Minibinder design review: histidine triad nucleotide-binding protein from Aminiphilus

Target sequence: MNEMCLFCGICRGAVAAQVIRQDEWTVSFRDINPVAPGHVLVVPRKHVPSAAQCDDPEMWGHLMCAVVETARAVGFEERGYRLVVNCGEEACQTIPHLHVHLLSGRRFSWPPG

Starting binder: GRPPKSEEELRRIAEEAIEKLLKLYGLEIKSGELYLIPMEEYDYYVFILIFTDKDGNKHAFMGHVMERSGAAAAMRISYEEAERLVALAQQ

Backbone model:
Amino acid sequence: MNEMCLFCGICRGAVAAQVIRQDEWTVSFRDINPVAPGHVLVVPRKHVPSAAQCDDPEMWGHLMCAVVETARAVGFEERGYRLVVNCGEEACQTIPHLHVHLLSGRRFSWPPG
Amino acid sequence: GRPPKSEEELRRIAEEAIEKLLKLYGLEIKSGELYLIPMEEYDYYVFILIFTDKDGNKHAFMGHVMERSGAAAAMRISYEEAERLVALAQQ
Repeated sequence: MNEMCLFCGICRGAVAAQVIRQDEWTVSFRDINPVAPGHVLVVPRKHVPSAAQCDDPEMWGHLMCAVVETARAVGFEERGYRLVVNCGEEACQTIPHLHVHLLSGRRFSWPPG
Repeated sequence: GRPPKSEEELRRIAEEAIEKLLKLYGLEIKSGELYLIPMEEYDYYVFILIFTDKDGNKHAFMGHVMERSGAAAAMRISYEEAERLVALAQQ
């Protein structure tokens, strides 16, 4: 079943992606269909289908630290950035593997959505 | 939740995601096959397109389509990985 996941495929090198950084727990890569001038995805290497199915505080810590480090690496810090985690169909989750959208490079609207 | 979409509708959505990827890479299909694989334990299908372009080069795309919302995404994968995954799904 993990064999059939696009993001697991990126993490093991079977699916091509513009990887920015990676560590023992996470991989960060550019979104192929960006919705902002800066759009990076940060994903756990472990297959976690959604945010609702991640009850491991250490994994959340790894993800958020990786997001911050990735934002620094790609230069998003000065302009600021927005983090989005979509969970479920109405929140527009399109890939059944937990991922954090790291968005930057333009003015974003408030409220979200 | 909303009811699941038919397999015909899910195939159409997968084809739309594929069309966007073809435009992104500047590729045209000469011949190919689209596999639609139900993930019965979950609420989505995997789709895999294995194709040959107009220049004779071999390519593959893989994607997911959520069976209730129709939300979909696709990415390029190696031809060899696509063949492996299709063979795995047919066991």

Every structure and outcome here comes from computational prediction, and none has been measured experimentally.

1. With Y44D, predicted affinity rises. Binder position 44, on the second strand, lies against target Pro96 as either Tyr or Asp. The binder's Tyr42 now reaches target Pro49 and Pro96, although its His64 loses a hydrogen bond to the target's Met4 backbone and its Glu81 leaves target Ala14. The smaller Asp may give the neighboring ring room to settle on the prolines. This variant becomes the working design, the base for further changes.

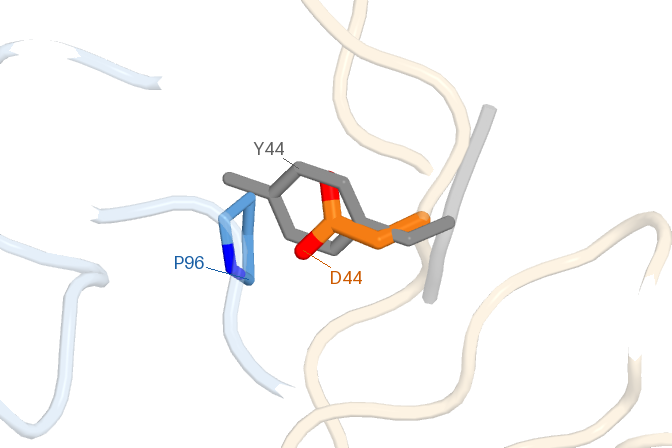
Y44D beside target Pro96, with the old side chain gray, the new one orange and target residues blue. Throughout, dashed lines are the polar contacts of just the one model drawn; the text follows the consensus of the predictions, so the two can differ.

2. R2F/E81Y sends computed binding up. In the binder's N-terminal loop, Phe2 trades a salt bridge with target Glu89 for packing against Glu89 and Glu90. On the second helix, Glu81 paired with target Arg12 but sat near the like-charged Glu3; Tyr81 hydrogen-bonds to Arg12 and covers Ala14 and Val15. Binder Arg84 loses both its salt bridge to Glu3 and its unfavorable proximity to Arg12. Added nonpolar contact may explain the gain, though neither change is isolated. Both are carried forward.

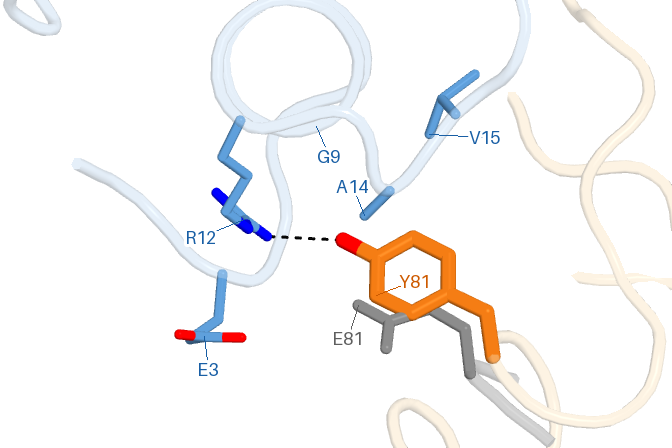
E81Y with target Glu3, Gly9, Arg12, Ala14 and Val15.

3. K23R leaves predicted affinity about the same. Neither side chain at this site on the binder's first helix makes steady contact with the target, and the charge is conserved. The working design keeps Lys23.

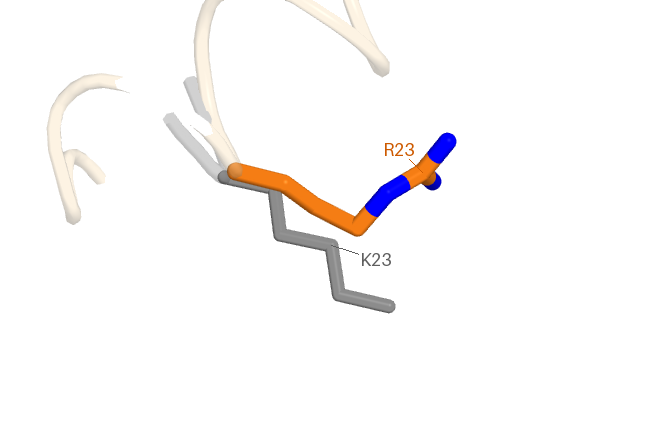
K23R, with no target residue close enough to be drawn.

4. Under F2R/I77F, computed binding goes down sharply. Binder Arg2 regains its salt bridge to target Glu89 but leaves Glu90, while Phe77, on the fourth strand, touches target Ala14 as well as Val15. Binder Ser69 gains a backbone hydrogen bond to Glu89, but Tyr81, Asp44 and Leu88 lose target Val15, Pro96 and Glu3, respectively. The new ring may crowd Tyr81, though the loss of Phe2 could also contribute. Neither change is kept.

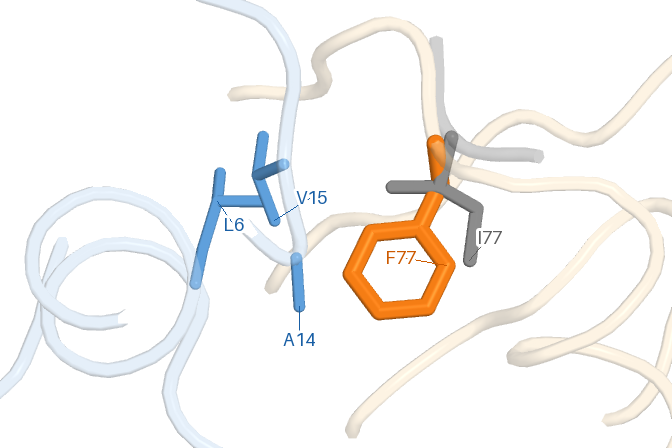
I77F with target Leu6, Ala14 and Val15.

5. Predicted affinity rises with L24M/M39Q. On the binder's first helix, Leu24 rested against target Ile32, whereas Met24 only grazes Ile32 and Asn33. Binder loop position 39 touches target Met4 as either Met or the more polar Gln. These contacts do not explain the gain or assign it to one change. Both join the working design.

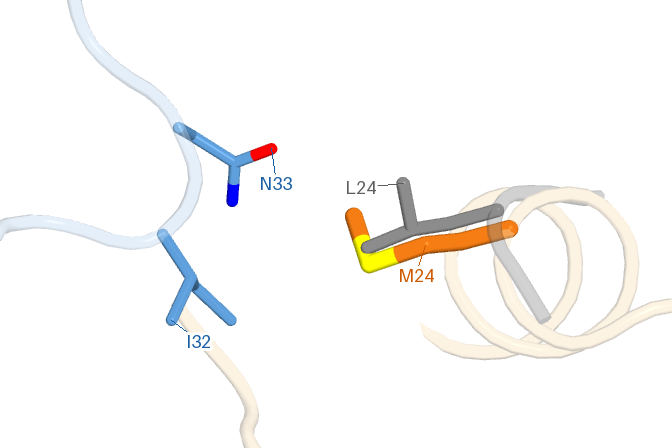
L24M near target Ile32 and Asn33.

6. G1R/H64Y produces a large fall in predicted affinity. Binder residue 1 only brushes the target in either form. On the third strand, His64 sits among target Cys5, Leu6, Ile95 and Pro96 and hydrogen-bonds to the Leu6 backbone. Tyr64 adds a bond to the Met4 backbone but gives up Cys5. Binder Ser69 gains hydrogen bonds to target Glu89 and Ala73 reaches Thr94, yet Gln39 loses Met4, and Tyr42 and Asp44 lose Pro96. The longer ring may shift the binder out of position, although Arg1 cannot be excluded as a cause. The variant is dropped.

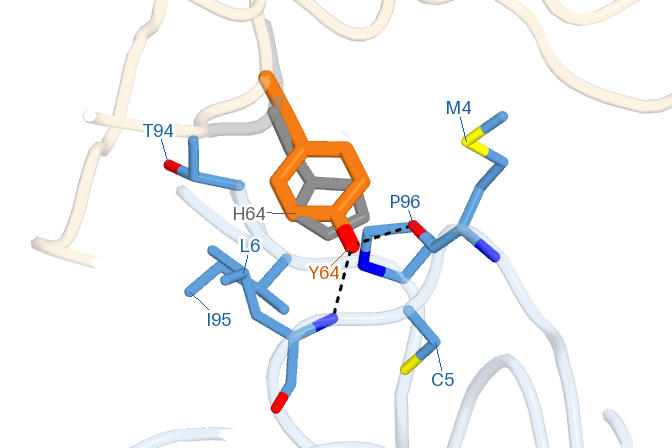
H64Y among target Met4, Cys5, Leu6, Thr94, Ile95 and Pro96.

7. For F2Y, computed binding holds level. Binder Phe2 lies against target Glu89 and makes a backbone hydrogen bond to it; Tyr2 lies against Glu89 and Glu90 and hydrogen-bonds to Glu90 instead. Either ring seems to suit this acidic patch, so Phe2 stays.

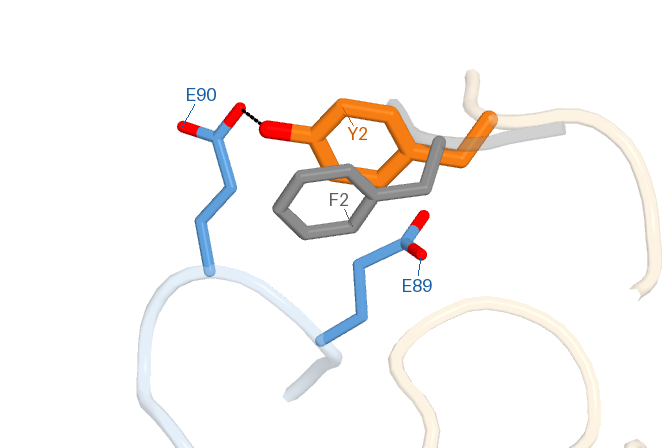
F2Y beside target Glu89 and Glu90.

8. A89G makes little difference to predicted affinity. Late in the binder's second helix, both residues only skim target Met4, so the methyl group probably adds little. Ala89 is retained.

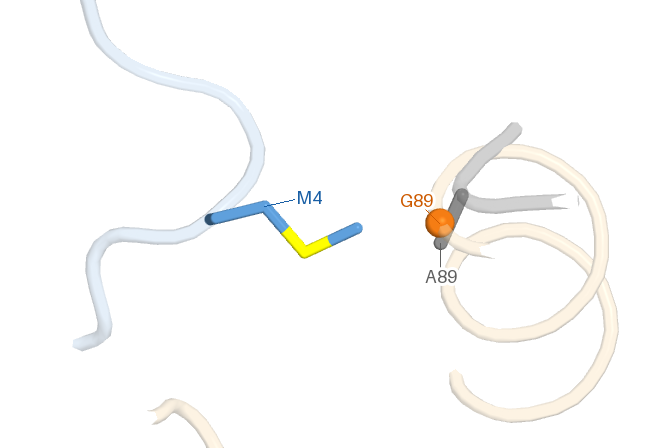
A89G near target Met4.

9. Computed binding goes down with Y81S. Binder Ser81 has no lasting target contact, giving up the hydrogen bond to Arg12 and the packing over Ala14 and Val15. It appears too short to span the gap, and the working design keeps Tyr81.

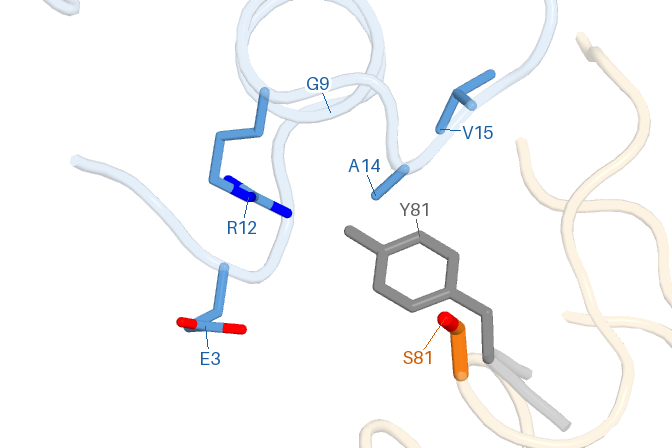
Y81S with target Glu3, Gly9, Arg12, Ala14 and Val15.

10. M62R/M66N makes predicted affinity fall steeply. These methionines on the binder's third strand supply nonpolar packing, Met62 against target Met4, Cys5 and Leu6, and Met66 against Thr94. The variant cannot be placed reliably on the target, so its contacts are unknown. Burying a charge at 62 would plausibly be costly, but Asn66 may share the blame. Both methionines stay.

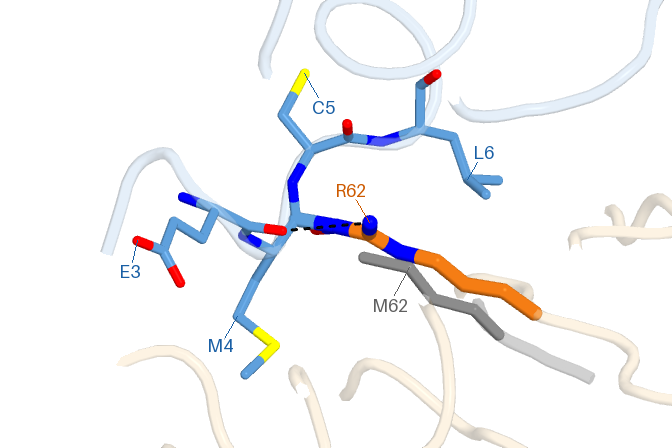
M62R with target Glu3, Met4, Cys5 and Leu6.

11. With H64A, computed binding goes down. Binder Ala64 only brushes target Thr94, Ile95 and Pro96, losing the histidine's close packing and its hydrogen bond to the Leu6 backbone. This single change shows that His64 contributes in the model. Taken with the Tyr64 variant, it suggests a site that favors a compact polar ring. His64 remains.

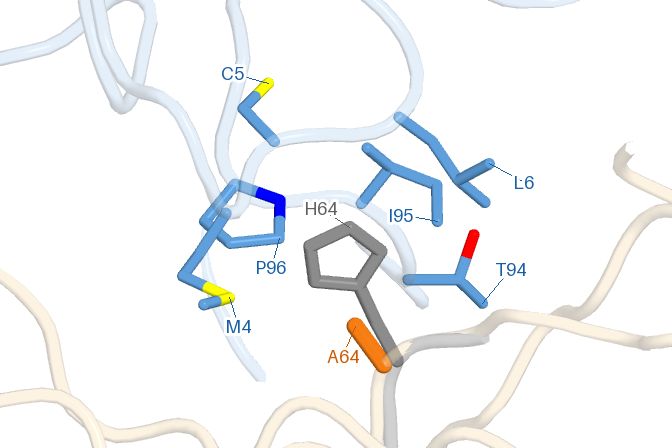
H64A among target Met4, Cys5, Leu6, Thr94, Ile95 and Pro96.

12. D44F/R68M brings a large drop in computed binding. Binder Phe44 still touches target Pro96, and in a binder loop Met68 settles against target Glu89, which Arg68 only grazed. However, binder Tyr42 loses Pro96 and Met62 loses Cys5. As with the original Tyr44, a ring here may keep Tyr42 off Pro96, though removing a positive charge near Glu89 could also matter. The working design is unchanged.

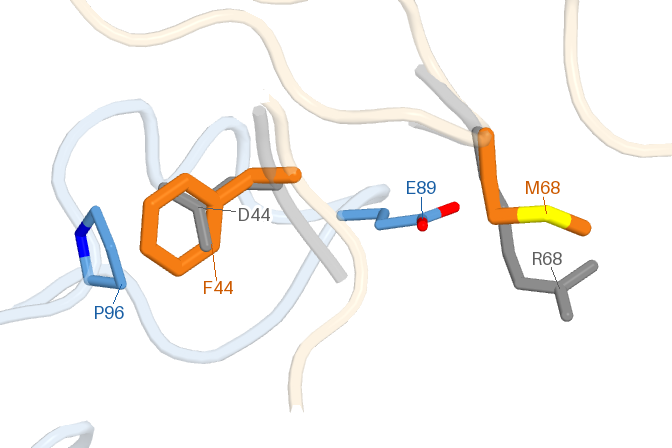
D44F/R68M with target Glu89 and Pro96.

13. Predicted affinity falls heavily for E41S/M62Y. The changes replace the binder's loop residue Glu41, which hydrogen-bonds to target Asn2, and Met62, which lies along target Met4, Cys5 and Leu6. No dependable bound arrangement emerges. A rigid ring may fit less well than flexible Met, but the effects cannot be separated, and the variant is set aside.

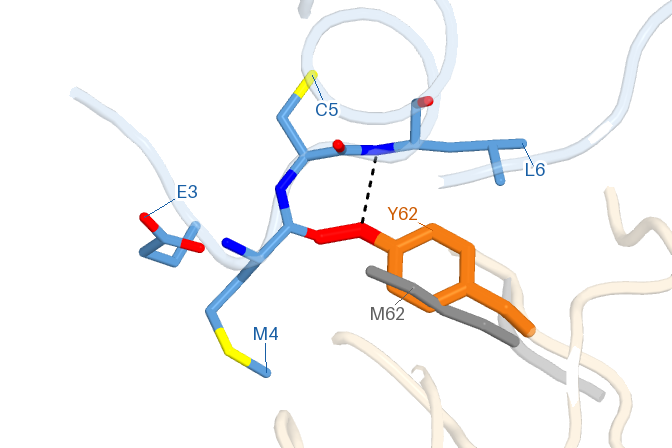
M62Y with target Glu3, Met4, Cys5 and Leu6.

14. Y81F leaves computed binding essentially unchanged. Binder Phe81 still covers target Ala14 and Val15 but cannot hydrogen-bond to Arg12. The hydroxyl therefore looks dispensable as long as the ring is present. Tyr81 is kept.

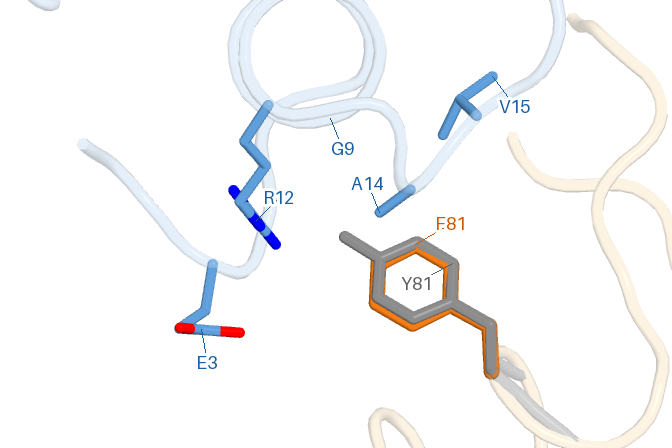
Y81F with target Glu3, Gly9, Arg12, Ala14 and Val15.

15. With I50L/Y81E, predicted affinity stays about level. Binder position 50, on the second strand, has no steady target contact either way. Glu81 gives up target Ala14 and Val15 for a salt bridge with Arg12, and binder Arg84 pairs with target Glu3 again, each also sitting near a like charge. These ion pairs may substitute for the ring's packing, which Ser81 could not do. That hints, without proving it, that Phe2 drove the gain in variant 2. Neither change is adopted.

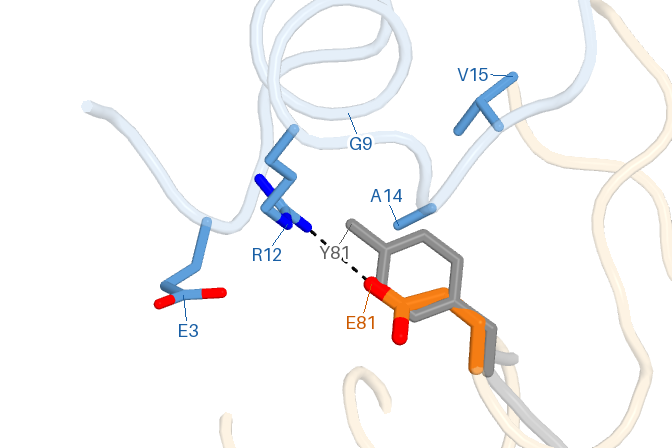
Y81E with target Glu3, Gly9, Arg12, Ala14 and Val15.

16. V46L sends computed binding down. On the binder's second strand, Leu46 touches target Met4 as Val46 did, but binder Gln39 loses its own contact with Met4. The longer side chain may crowd this spot, and beta-branched Val generally suits a strand better. Val46 stays.

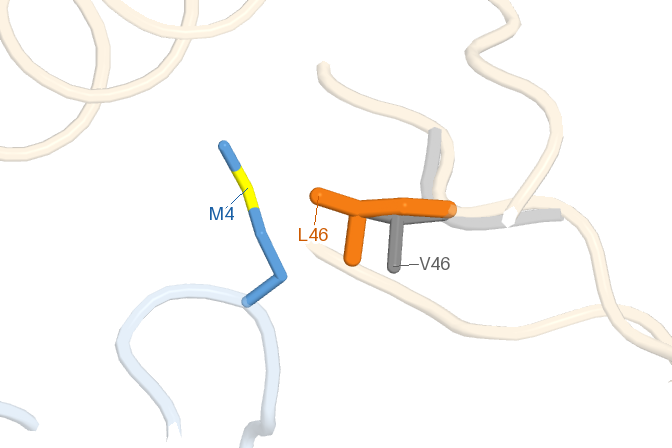
V46L beside target Met4.

The best design overall is variant 5, which carries R2F/L24M/M39Q/Y44D/E81Y. Its predicted affinity is far above that of the starting binder, and its interface is modelled with confidence.

Final binder: GFPPKSEEELRRIAEEAIEKLLKMYGLEIKSGELYLIPQEEYDDYVFILIFTDKDGNKHAFMGHVMERSGAAAAMRISYEYAERLVALAQQ

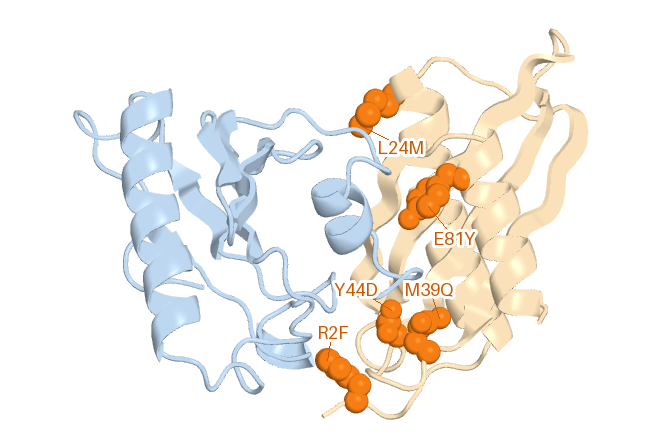
The final complex, with the target pale blue, the binder pale orange and the side chains that differ from the start shown as orange spheres.

The predictions favor a closely fitted, largely nonpolar face against two stretches of the target, Met4 to Leu6 and Thr94 to Pro96. Binder His64 bridges them, combining ring packing with a hydrogen bond to the target backbone. Binder Met62, Val46, Gln39, Leu85 and Leu88 surround target Met4, while Met66, Ala71 and Ala73 cover Thr94 and Ile95. Binder Met75 and Ile77 extend the face to target Val15, and Glu41 adds a hydrogen bond to Asn2.

At the edges, the favored pattern is a small Asp at binder position 44 with Tyr42 on the target's prolines, and Phe or Tyr at position 2 against target Glu89. Position 81 needs a side chain that reaches the target, either a ring over Ala14 and Val15 or a Glu paired with Arg12.

The clearest changes to avoid are shrinking His64 to Ala, shortening position 81 to Ser and enlarging Val46 to Leu. Aromatic replacements at 44, 62, 64 and 77, and Arg at 62, also look unfavorable, although the steep predicted losses there all come from paired changes. An added hydrogen bond or salt bridge is no assurance of better computed binding when existing packing is lost with it.